# Substitutions in an antibody Fv directed at a HicB family antitoxin

The target was a type II toxin-antitoxin system HicB family antitoxin from Ligilactobacillus, or possibly one domain of it: MRKMTYLAVLNNSSNPDDVYTVTFPDVPGTVSEGKGIDQALKNGAEALGLMLYDMDDLPEASDIDEVREKNREAVVRLVAVDLEETCKAVREIG

The starting binder was an antibody Fv: VH: EVQLVESGGGLVQPGGSLRLSCAASGFTFSDYWMNWVRQAPGKGLEWVGEIRNKENSYTTHYAESVKGRFTISRDDSKNSLYLQMNSLKTEDTAVYYCARDRVISFLGDFISRGLDPWGQGTTVTVSS VL: DIVMTQTPLSLSVTPGQPASISCKSSQSLQNRYGKTLLNWVLQKPGQSPQRLIYELSRRSSGVPDRFSGSGSGTDFTLKISRVEAEDVGVYYCMQSYELPTFGQGTKLEIK

Computed backbone of the complex, before any changes:
Amino acid sequence: MRKMTYLAVLNNSSNPDDVYTVTFPDVPGTVSEGKGIDQALKNGAEALGLMLYDMDDLPEASDIDEVREKNREAVVRLVAVDLEETCKAVREIG
Amino acid sequence: EVQLVESGGGLVQPGGSLRLSCAASGFTFSDYWMNWVRQAPGKGLEWVGEIRNKENSYTTHYAESVKGRFTISRDDSKNSLYLQMNSLKTEDTAVYYCARDRVISFLGDFISRGLDPWGQGTTVTVSS
Amino acid sequence: DIVMTQTPLSLSVTPGQPASISCKSSQSLQNRYGKTLLNWVLQKPGQSPQRLIYELSRRSSGVPDRFSGSGSGTDFTLKISRVEAEDVGVYYCMQSYELPTFGQGTKLEIK
């Protein structure tokens, strides 16, 4: 079991009510969204795992206080992914 | 070695019909989606259509320029992909390529795809 | 349909020099999983097309590391750090976000 934890930044300032855009400061290019924070975090965790599962070198995680300071108007949460489980769920069709 | 070999090209008059074949080897053909792409003389690449695998009900999709005139089919027991072309027009003159679609799925969702490899092509000329 | 627009349509490069090809899409090619479904395809003279780059920046097997793909949003770039004679051909961007569409192609020549 290989679990990695990264910080997610959730922002809804430019979105319809209750829709959050999820980004990961330490994993550039990983973007997701969801209706409500819980769904946004679930979708974000999937996107994060799908971005990382086949990387040789994983990004270093930033400090939570630094990320919160840079994103004061956003929700900042820790997101864990199990890269072994992501790998098992990915298939090349076929 | 993964290989795709097209055949069946030739000269045909406008309004005619022609059937192209693509023979696959070196991979489990029945698991993959397949595509046709064409290239008119001196022009760029134009996607023609796709056929999905059995797990995805052999669903087909076509470019608007060929919809209603072209039909894609496959025979998994023969590792073969087909393109039936009816009501041919001079603008259908092109080299026709088959290409394997490498689709990545995650929990039943398709998250990525791309054409790799391509065959060597077969030439169709529609002319009086 | 997603429209793919390439620039330049033709370029001549001295061997050993870099080359850069732009591609723009009419909408974002990034899906909800964070993948950007932009591909680069090369057709060498007299040959069939071959995939060079997929998922924006991933090189296909056997593609030299002098080829790199990058971009964001709707603007994408293929770079060749040092052009070699074998790189001659027509380069196409292709989106695979939905039903595939191609750019017009960029012809690379050696001068």
């Amino acid at each position: 079991m290989r679990k990695m934890t990264y910080l997610a930044v959730l922002n809804n300032s430019s979105n319809p009510d209750d829709v959050y855009t999820v980004t990961f400061p330490d994993v550039p290019g990983t973007v997701s969204e969801g209706k409500g924070i819980d769904q946004a975090l679930k979708n974000g965790a999937e996107a994060l795992g799908l971005m990382l599962y086949d990387m040789d070198d994983l990004p270093e995680a930033s400090d939570i206080d630094e990320v919160r300071e840079k994103n004061r108007e956003a929700v900042v949460r820790l997101v864990a992914v199990d890269l072994e489980e992501t790998c098992k769920a990915v298939r090349e069709i076929g | 070695e993964v290989q795709l070999v097209e055949s069946g090209g030739g000269l045909v008059q406008p309004g005619g019909s022609l059937r192209l074949s693509c023979a696959a080897s070196g991979f489990t053909f029945s698991d993959y989606w397949m595509n046709w792409v064409r290239q008119a003389p001196g022009k760029g690449l134009e996607w023609v259509g796709e056929i999905r695998n059995k797990e995805n009900s052999y669903t087909t999709h076509y470019a608007e320029s060929v919809k209603g005139r072209f039909t894609i089919s496959r025979d998994d027991s023969k590792n073969s992909l087909y393109l039936q072309m009816n009501s041919l027009k001079t603008e259908d003159t092109a080299v026709y390529y088959c290409a394997r679609d490498r689709v990545i799925s995650f929990l039943g969702d398709f998250i990525s795809r791309g054409l790799d490899p391509w065959g060597q092509g077969t030439t169709v000329t529609v002319s009086s | 349909d997603i429209v793919m627009t390439q620039t330049p349509l033709s370029l001549s490069v001295t061997p050993g020099q870099p080359a850069s090809i732009s591609c723009k899409s009419s909408q974002s090619l990034q899906n909800r999983y964070g993948k950007t479904l932009l591909n680069w395809v090369l057709q060498k003279p007299g040959q069939s097309p071959q995939r060079l780059i997929y998922e924006l920046s991933r090189r296909s097997s056997g593609v030299p590391d002098r080829f790199s793909g990058s971009g964001s949003g709707t603007d994408f770039t293929l770079k060749i750090s040092r052009v070699e004679a074998e790189d001659v051909g027509v380069y196409y961007c292709m989106q695979s976000y939905e039903l595939p569409t191609f750019g017009q192609g960029t012809k690379l020549e050696i001068k």

The site comprised a helical surface around target E46, A47, L50, M51 and Y53, the adjoining D54, a strand bearing V31 and S32, and the C-terminal stretch from T86 to G94. In the starting model, CDR-H3 made backbone hydrogen bonds with target A89, R91 and I93, while CDR-L1 lay against the strand and target L50.

Residues are numbered sequentially along each chain, without an antibody numbering scheme. All structures and changes in binding described here were computed, and none was measured.

## Heavy-chain I104E

This mutant ranked far lower than the starting sequence. Heavy-chain I104, in CDR-H3, had packed against target E92, and with glutamate no reliable complex was predicted. Replacing a hydrophobic group with an acid beside another acid probably cost packing and added repulsion.

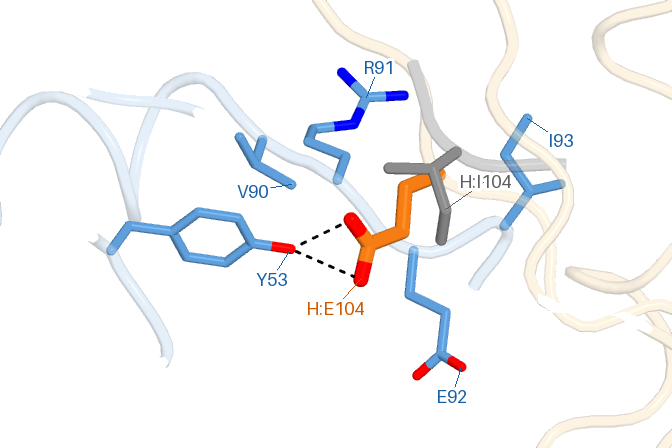
Heavy-chain I104E is shown with target Y53 and V90 to I93, the old side chain in gray, the new one in orange and target residues in blue. Dashes in these pictures mark polar contacts in a single prediction; the text goes by what most predictions agree on, which may be fewer bonds.

## Light-chain G34T

Light-chain G34T left the ranking essentially unchanged and was not kept. The CDR-L1 glycine had only grazed target G29, V31, A47 and M51. Threonine packed against V31, S32 and A47, and light-chain R58 gained a hydrogen bond to the target M51 backbone. There appeared to be room for a small side chain, but no benefit in filling it.

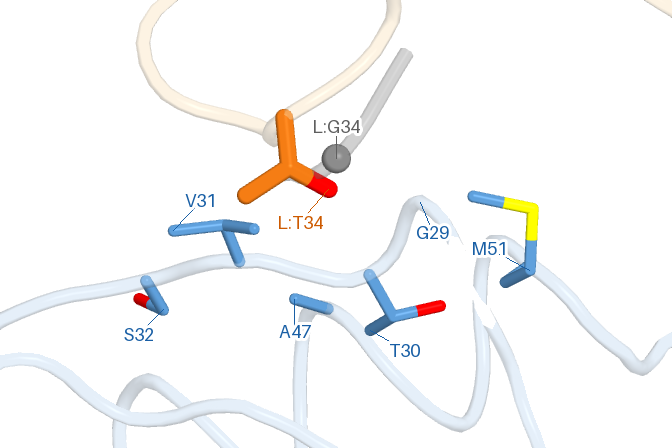
Light-chain G34T is shown with target G29 to S32, A47 and M51.

## Heavy-chain S105E

Heavy-chain S105E was computed to be favorable, and the mutant became the parent sequence. Glutamate preserved serine's backbone hydrogen bond with target R91, while its side chain added a salt bridge to that arginine and packed against target I93. Either its charge or its greater reach may have helped.

Nearby, heavy-chain W33 and N53 gained hydrogen bonds to the I93 backbone. Heavy-chain D31 lost its backbone bond to target G94, and heavy-chain Y32 lost contact with target E92.

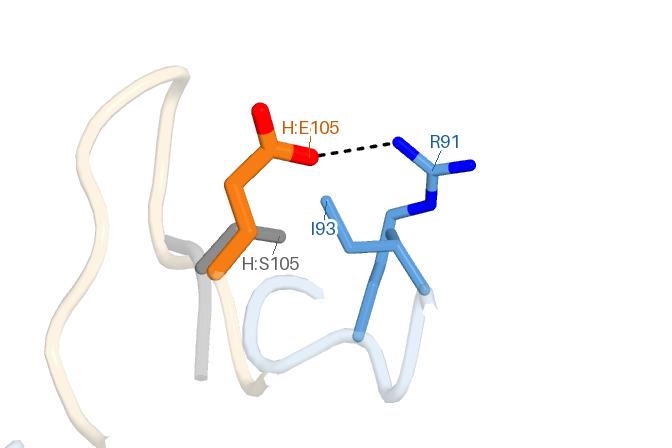
Heavy-chain S105E is shown with target R91 and I93.

## Heavy-chain V103L

The V103L mutant ranked lower than the parent sequence. This CDR-H3 valine had engaged target I93 and G94 through both packing and backbone hydrogen bonds, whereas leucine held only I93. Heavy-chain W33 and N53 also lost their bonds to I93. Although other contacts formed, including hydrogen bonds to target A89 and L50, the larger side chain seemed to disturb the seating of the target's terminus.

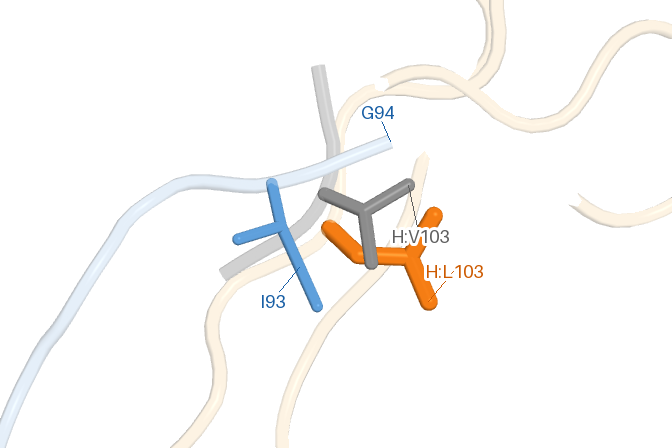
Heavy-chain V103L appears beside target I93 and G94.

## Light-chain K35V

This substitution was computed to be strongly unfavorable. Light-chain K35, in CDR-L1, had rested against target L50, and the valine mutant could not be placed on the target with confidence. Lysine offers a flexible hydrocarbon stem and a charged tip, and a short, branched residue presumably replaced neither.

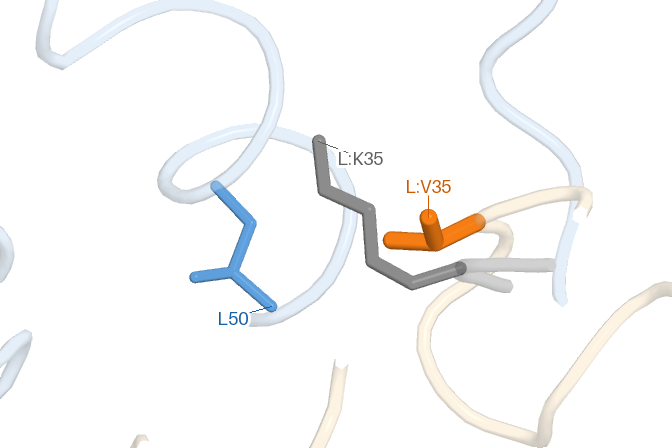
Light-chain K35V is shown with target L50.

## Heavy-chain N53T

With N53T in CDR-H2, the Fv ranked far lower. Asparagine had formed a hydrogen bond to the backbone of target I93, and threonine gave no dependable binding geometry. Its hydroxyl may have fallen short of where the amide reached, although that bond alone hardly explained so large a drop.

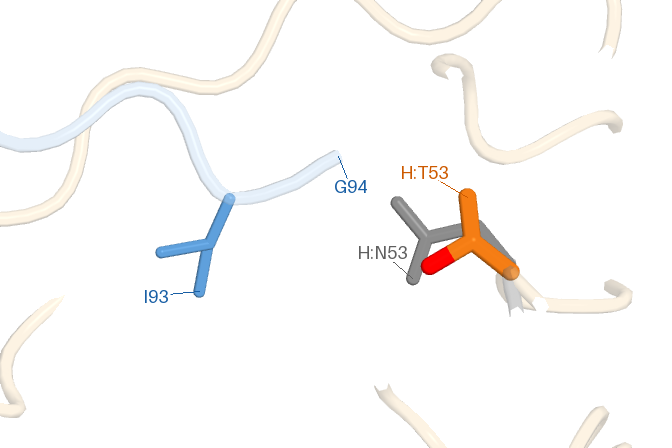
Heavy-chain N53T is laid onto the earlier design's pose, beside target I93 and G94.

## Heavy-chain F110Y

The F110Y mutant ranked level with the parent sequence and was not adopted. Phenylalanine at this CDR-H3 position had made marginal contact with target I93, and tyrosine packed against it more fully. The added hydroxyl seemed to be tolerated without contributing much.

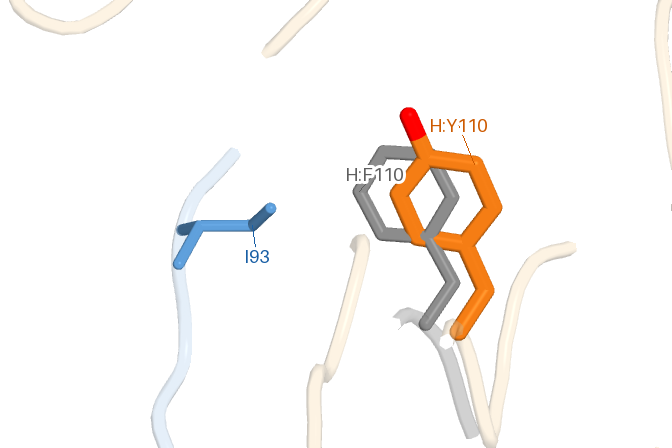
Heavy-chain F110Y appears beside target I93.

## Heavy-chain V103N and light-chain R32Q

Together these substitutions were computed to be highly unfavorable. Heavy-chain V103 had held target I93 and G94, while light-chain R32 had only brushed target S32. The mutant yielded no convincing complex. A polar amide in place of the closely packed valine was the likelier cause, but the two effects were not separated.

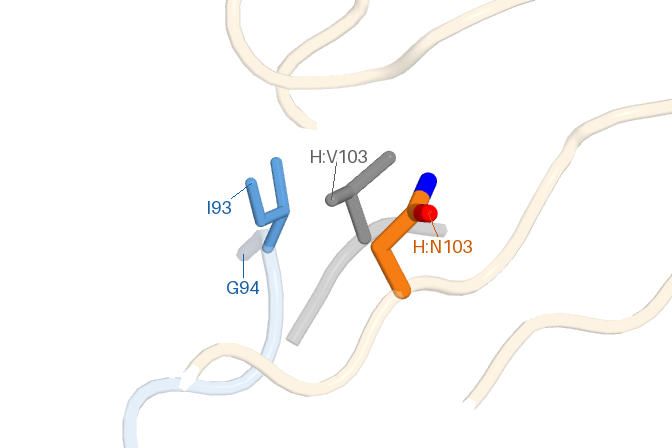
Heavy-chain V103N is shown with target I93 and G94.

## Heavy-chain E105I and light-chain K35R

This pair made little difference to the ranking, and the parent sequence was retained. Isoleucine gave up the salt bridge to target R91 but kept the backbone bond and the packing against target I93. Arginine touched target L50 more lightly than lysine had, and heavy-chain W33 and N53 lost their hydrogen bonds to I93. The salt bridge therefore appeared dispensable, unless the arginine compensated for its loss.

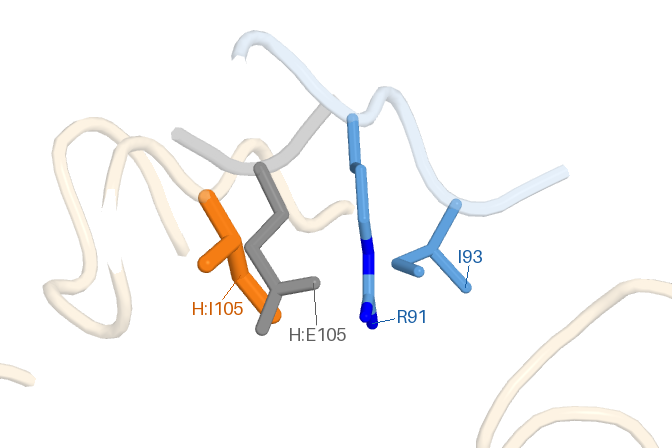
Heavy-chain E105I is shown with target R91 and I93.

## Heavy-chain E105Q and F106L

The double mutant ranked far below the parent sequence, and no bound arrangement was predicted with confidence. Heavy-chain E105 had paired with target R91, and the F106 ring had spanned target E46, L50, A89 and V90, linking the helix to the C-terminal stretch. Loss of that broad aromatic surface was a plausible cause, though removing the charge may have contributed.

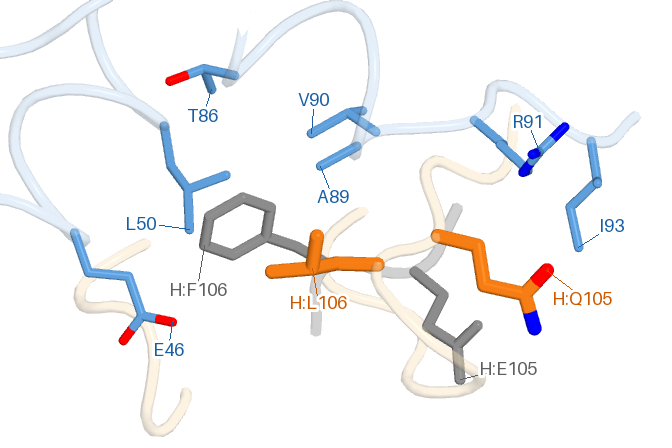
Heavy-chain F106L and E105Q are shown with target E46, L50, T86, A89 to R91 and I93.

## Heavy-chain D101Q

Heavy-chain D101Q ranked higher and was carried into the parent sequence. The CDR-H3 aspartate had scarcely reached target G94, and glutamine made no persistent target contact.

The gains lay elsewhere in the heavy chain: D31 packed against target G94, I104 met target V90, and R113 formed a hydrogen bond to target Y53. Heavy-chain W33 and N53 lost their bonds to target I93. Removing a negative charge near the end of the target chain may have eased repulsion or let the loop settle differently.

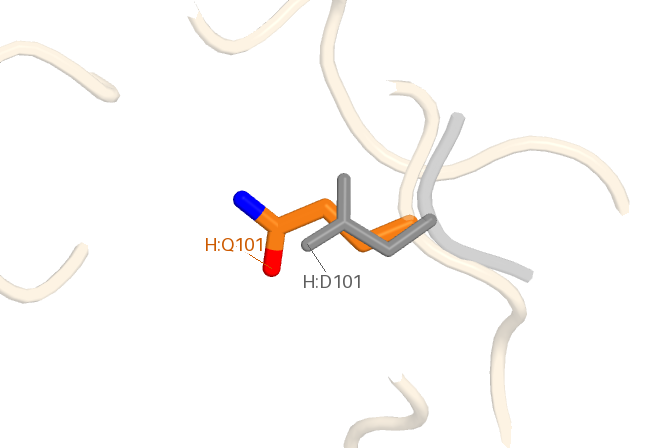
Heavy-chain D101Q is shown with no target residue near enough to be drawn.

## Heavy-chain I111F and light-chain Y33S

This combination was computed to be unfavorable. Phenylalanine packed against target L50, which isoleucine had only skimmed. In CDR-L1, however, tyrosine had covered target E46, A47 and L50, and serine kept only glancing contacts. Heavy-chain D31 also lost its packing against target G94. The loss of the tyrosine ring may have outweighed any gain from the new one, although neither substitution was examined alone.

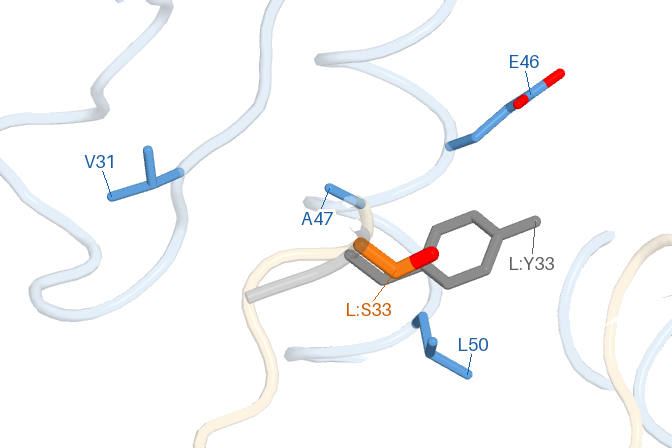
Light-chain Y33S appears with target V31, E46, A47 and L50.

## Heavy-chain Y32F and I104G

The mutant carrying Y32F and I104G ranked much lower. In CDR-H1, phenylalanine lay against target G94 as tyrosine had. Glycine at position 104 lost isoleucine's packing against target V90 and E92, and made only faint contact with R91 and E92. Heavy-chain R113 lost its salt bridge to target D54, while heavy-chain I111 gained packing against target L50. Lost bulk and a looser CDR-H3 offered the simplest explanation, without excluding a role for Y32F.

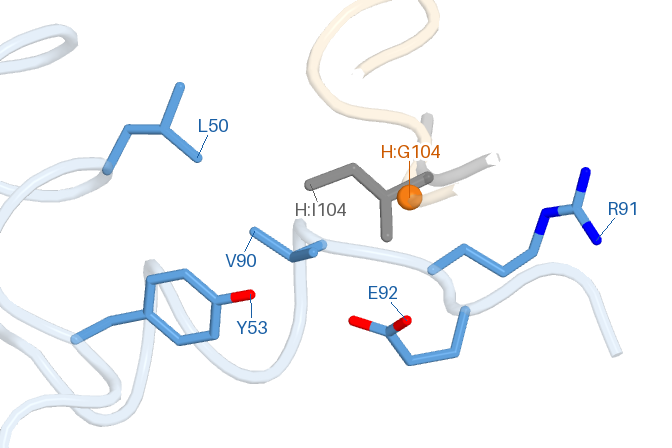
Heavy-chain I104G is shown with target L50, Y53 and V90 to E92.

## Heavy-chain D109T and light-chain Y97L

This pair was computed to be favorable, and both substitutions entered the parent sequence. Neither position, in CDR-H3 and CDR-L3 respectively, had lasting contact with the target before or after. The only gain was packing of heavy-chain I111 against target L50. An indirect effect on loop shape was possible, but the contacts did not establish the cause or show which substitution mattered.

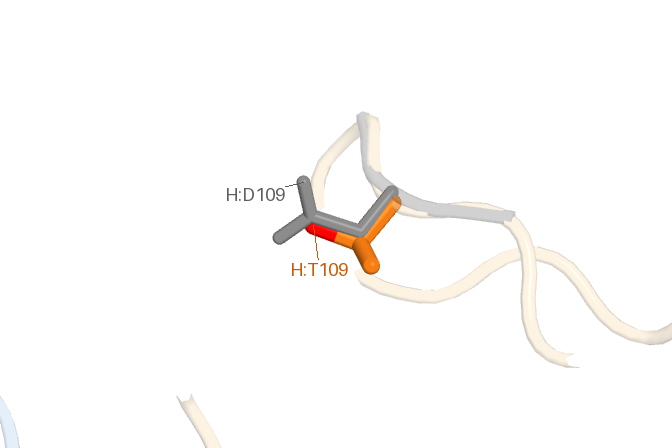
Heavy-chain D109T is shown with no target residue close enough to include.

## Heavy-chain F106V

Heavy-chain F106V ranked far lower than the new parent sequence. Phenylalanine had contacted target E46, L50, T86, A89 and V90, and valine gave no trustworthy model of the complex. As with the earlier mutant containing leucine here, a smaller aliphatic group seemed unable to fill the space between the helix and the C-terminal stretch.

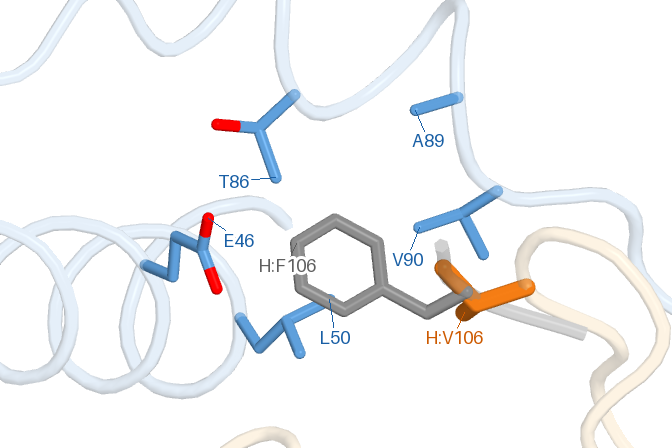
Heavy-chain F106V appears among target E46, L50, T86, A89 and V90.

## Light-chain K35Y

Tyrosine at light-chain position 35 was computed to be strongly unfavorable. It retained lysine's packing against target L50 and M51 and added a hydrogen bond to the L50 backbone, while heavy-chain I111 lost its packing against L50. These changes did not account for the size of the effect. Taken with the valine and arginine mutants, the result suggested a preference for a flexible, positively charged residue.

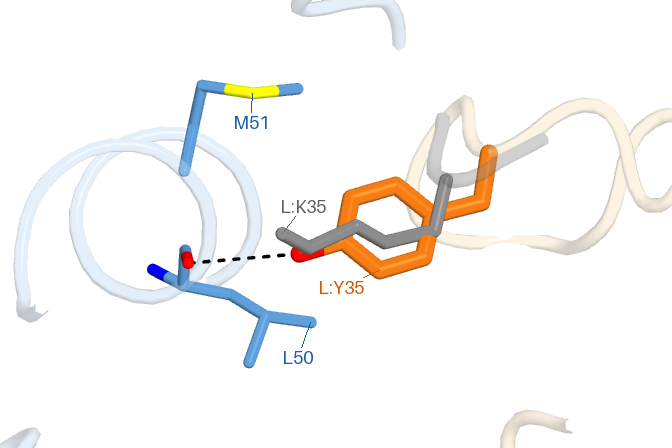
Light-chain K35Y is shown with target L50 and M51.

## Heavy-chain D31T

The D31T mutant ranked about the same as the parent sequence and was not carried forward. Aspartate and threonine both packed against target G94, so this CDR-H1 contact apparently did not depend on charge.

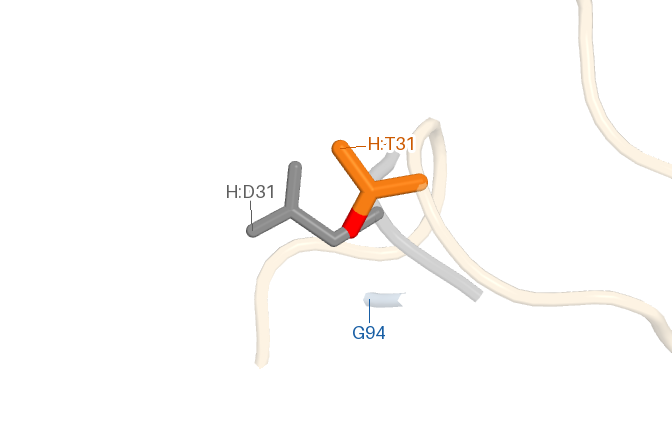
Heavy-chain D31T appears beside target G94.

## Heavy-chain E105S and light-chain L97Y

Restoring these two starting residues gave a mutant that ranked lower. Serine kept the backbone hydrogen bond with target R91 but lost the salt bridge, while heavy-chain R113 gained one with target E92. Light-chain position 97 still made no stable target contact. The decline could have reflected the shorter, uncharged serine, an indirect effect of the tyrosine, or both.

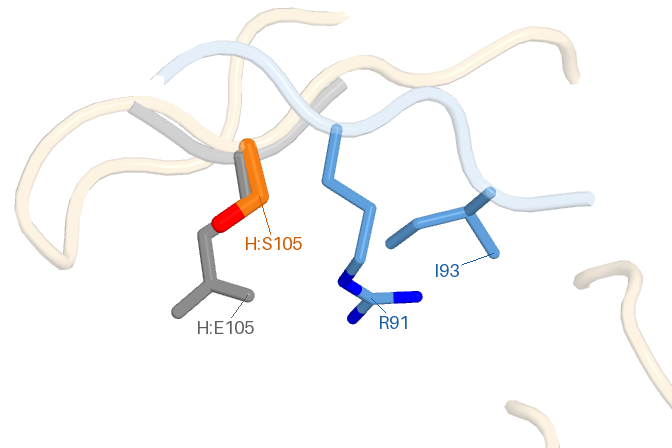
Heavy-chain E105S is shown with target R91 and I93.

## The final design

The best design combined heavy-chain D101Q, S105E and D109T with light-chain Y97L. It ranked far higher than the starting Fv, and its interface was predicted with moderate confidence.

Its sequence was: VH: EVQLVESGGGLVQPGGSLRLSCAASGFTFSDYWMNWVRQAPGKGLEWVGEIRNKENSYTTHYAESVKGRFTISRDDSKNSLYLQMNSLKTEDTAVYYCARQRVIEFLGTFISRGLDPWGQGTTVTVSS VL: DIVMTQTPLSLSVTPGQPASISCKSSQSLQNRYGKTLLNWVLQKPGQSPQRLIYELSRRSSGVPDRFSGSGSGTDFTLKISRVEAEDVGVYYCMQSLELPTFGQGTKLEIK

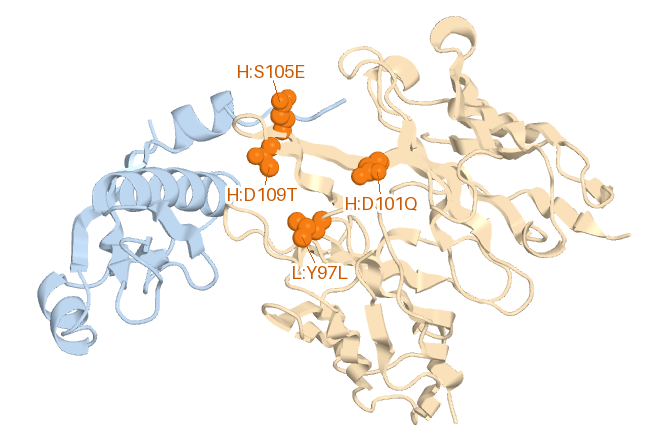
The whole final complex is shown with the target in pale blue, the binder in pale orange and the side chains that differ from the start as orange spheres.

## What the predictions favored

The predictions favored a CDR-H3 that paired through its backbone with target R91 and I93 and supported that pairing with well-fitted hydrophobic side chains. In the heavy chain, this meant a compact valine at 103, isoleucine at 104 against target V90 and E92, and phenylalanine at 106 reaching across to the helix. Glutamate was preferred to serine at 105, although isoleucine was tolerated in a double mutant, and asparagine was preferred to threonine at 53.

On the helical surface around target L50, the models favored a long, basic residue at light-chain 35 and probably an aromatic ring at light-chain 33. Complementary charges bordered the final interface: heavy-chain E55 and E105 met target R91, heavy-chain R102 met target E92, and heavy-chain R113 and light-chain R58 met target D54. Away from direct contact, glutamine was favored at heavy-chain 101, as was the combination of heavy-chain T109 and light-chain L97.

The predictions argued against a larger or polar residue at heavy-chain 103, an acid or probably glycine at 104, a smaller aliphatic residue at 106, and valine or tyrosine at light-chain 35. Extra contact at light-chain 34 or heavy-chain 110 brought no computed advantage by itself.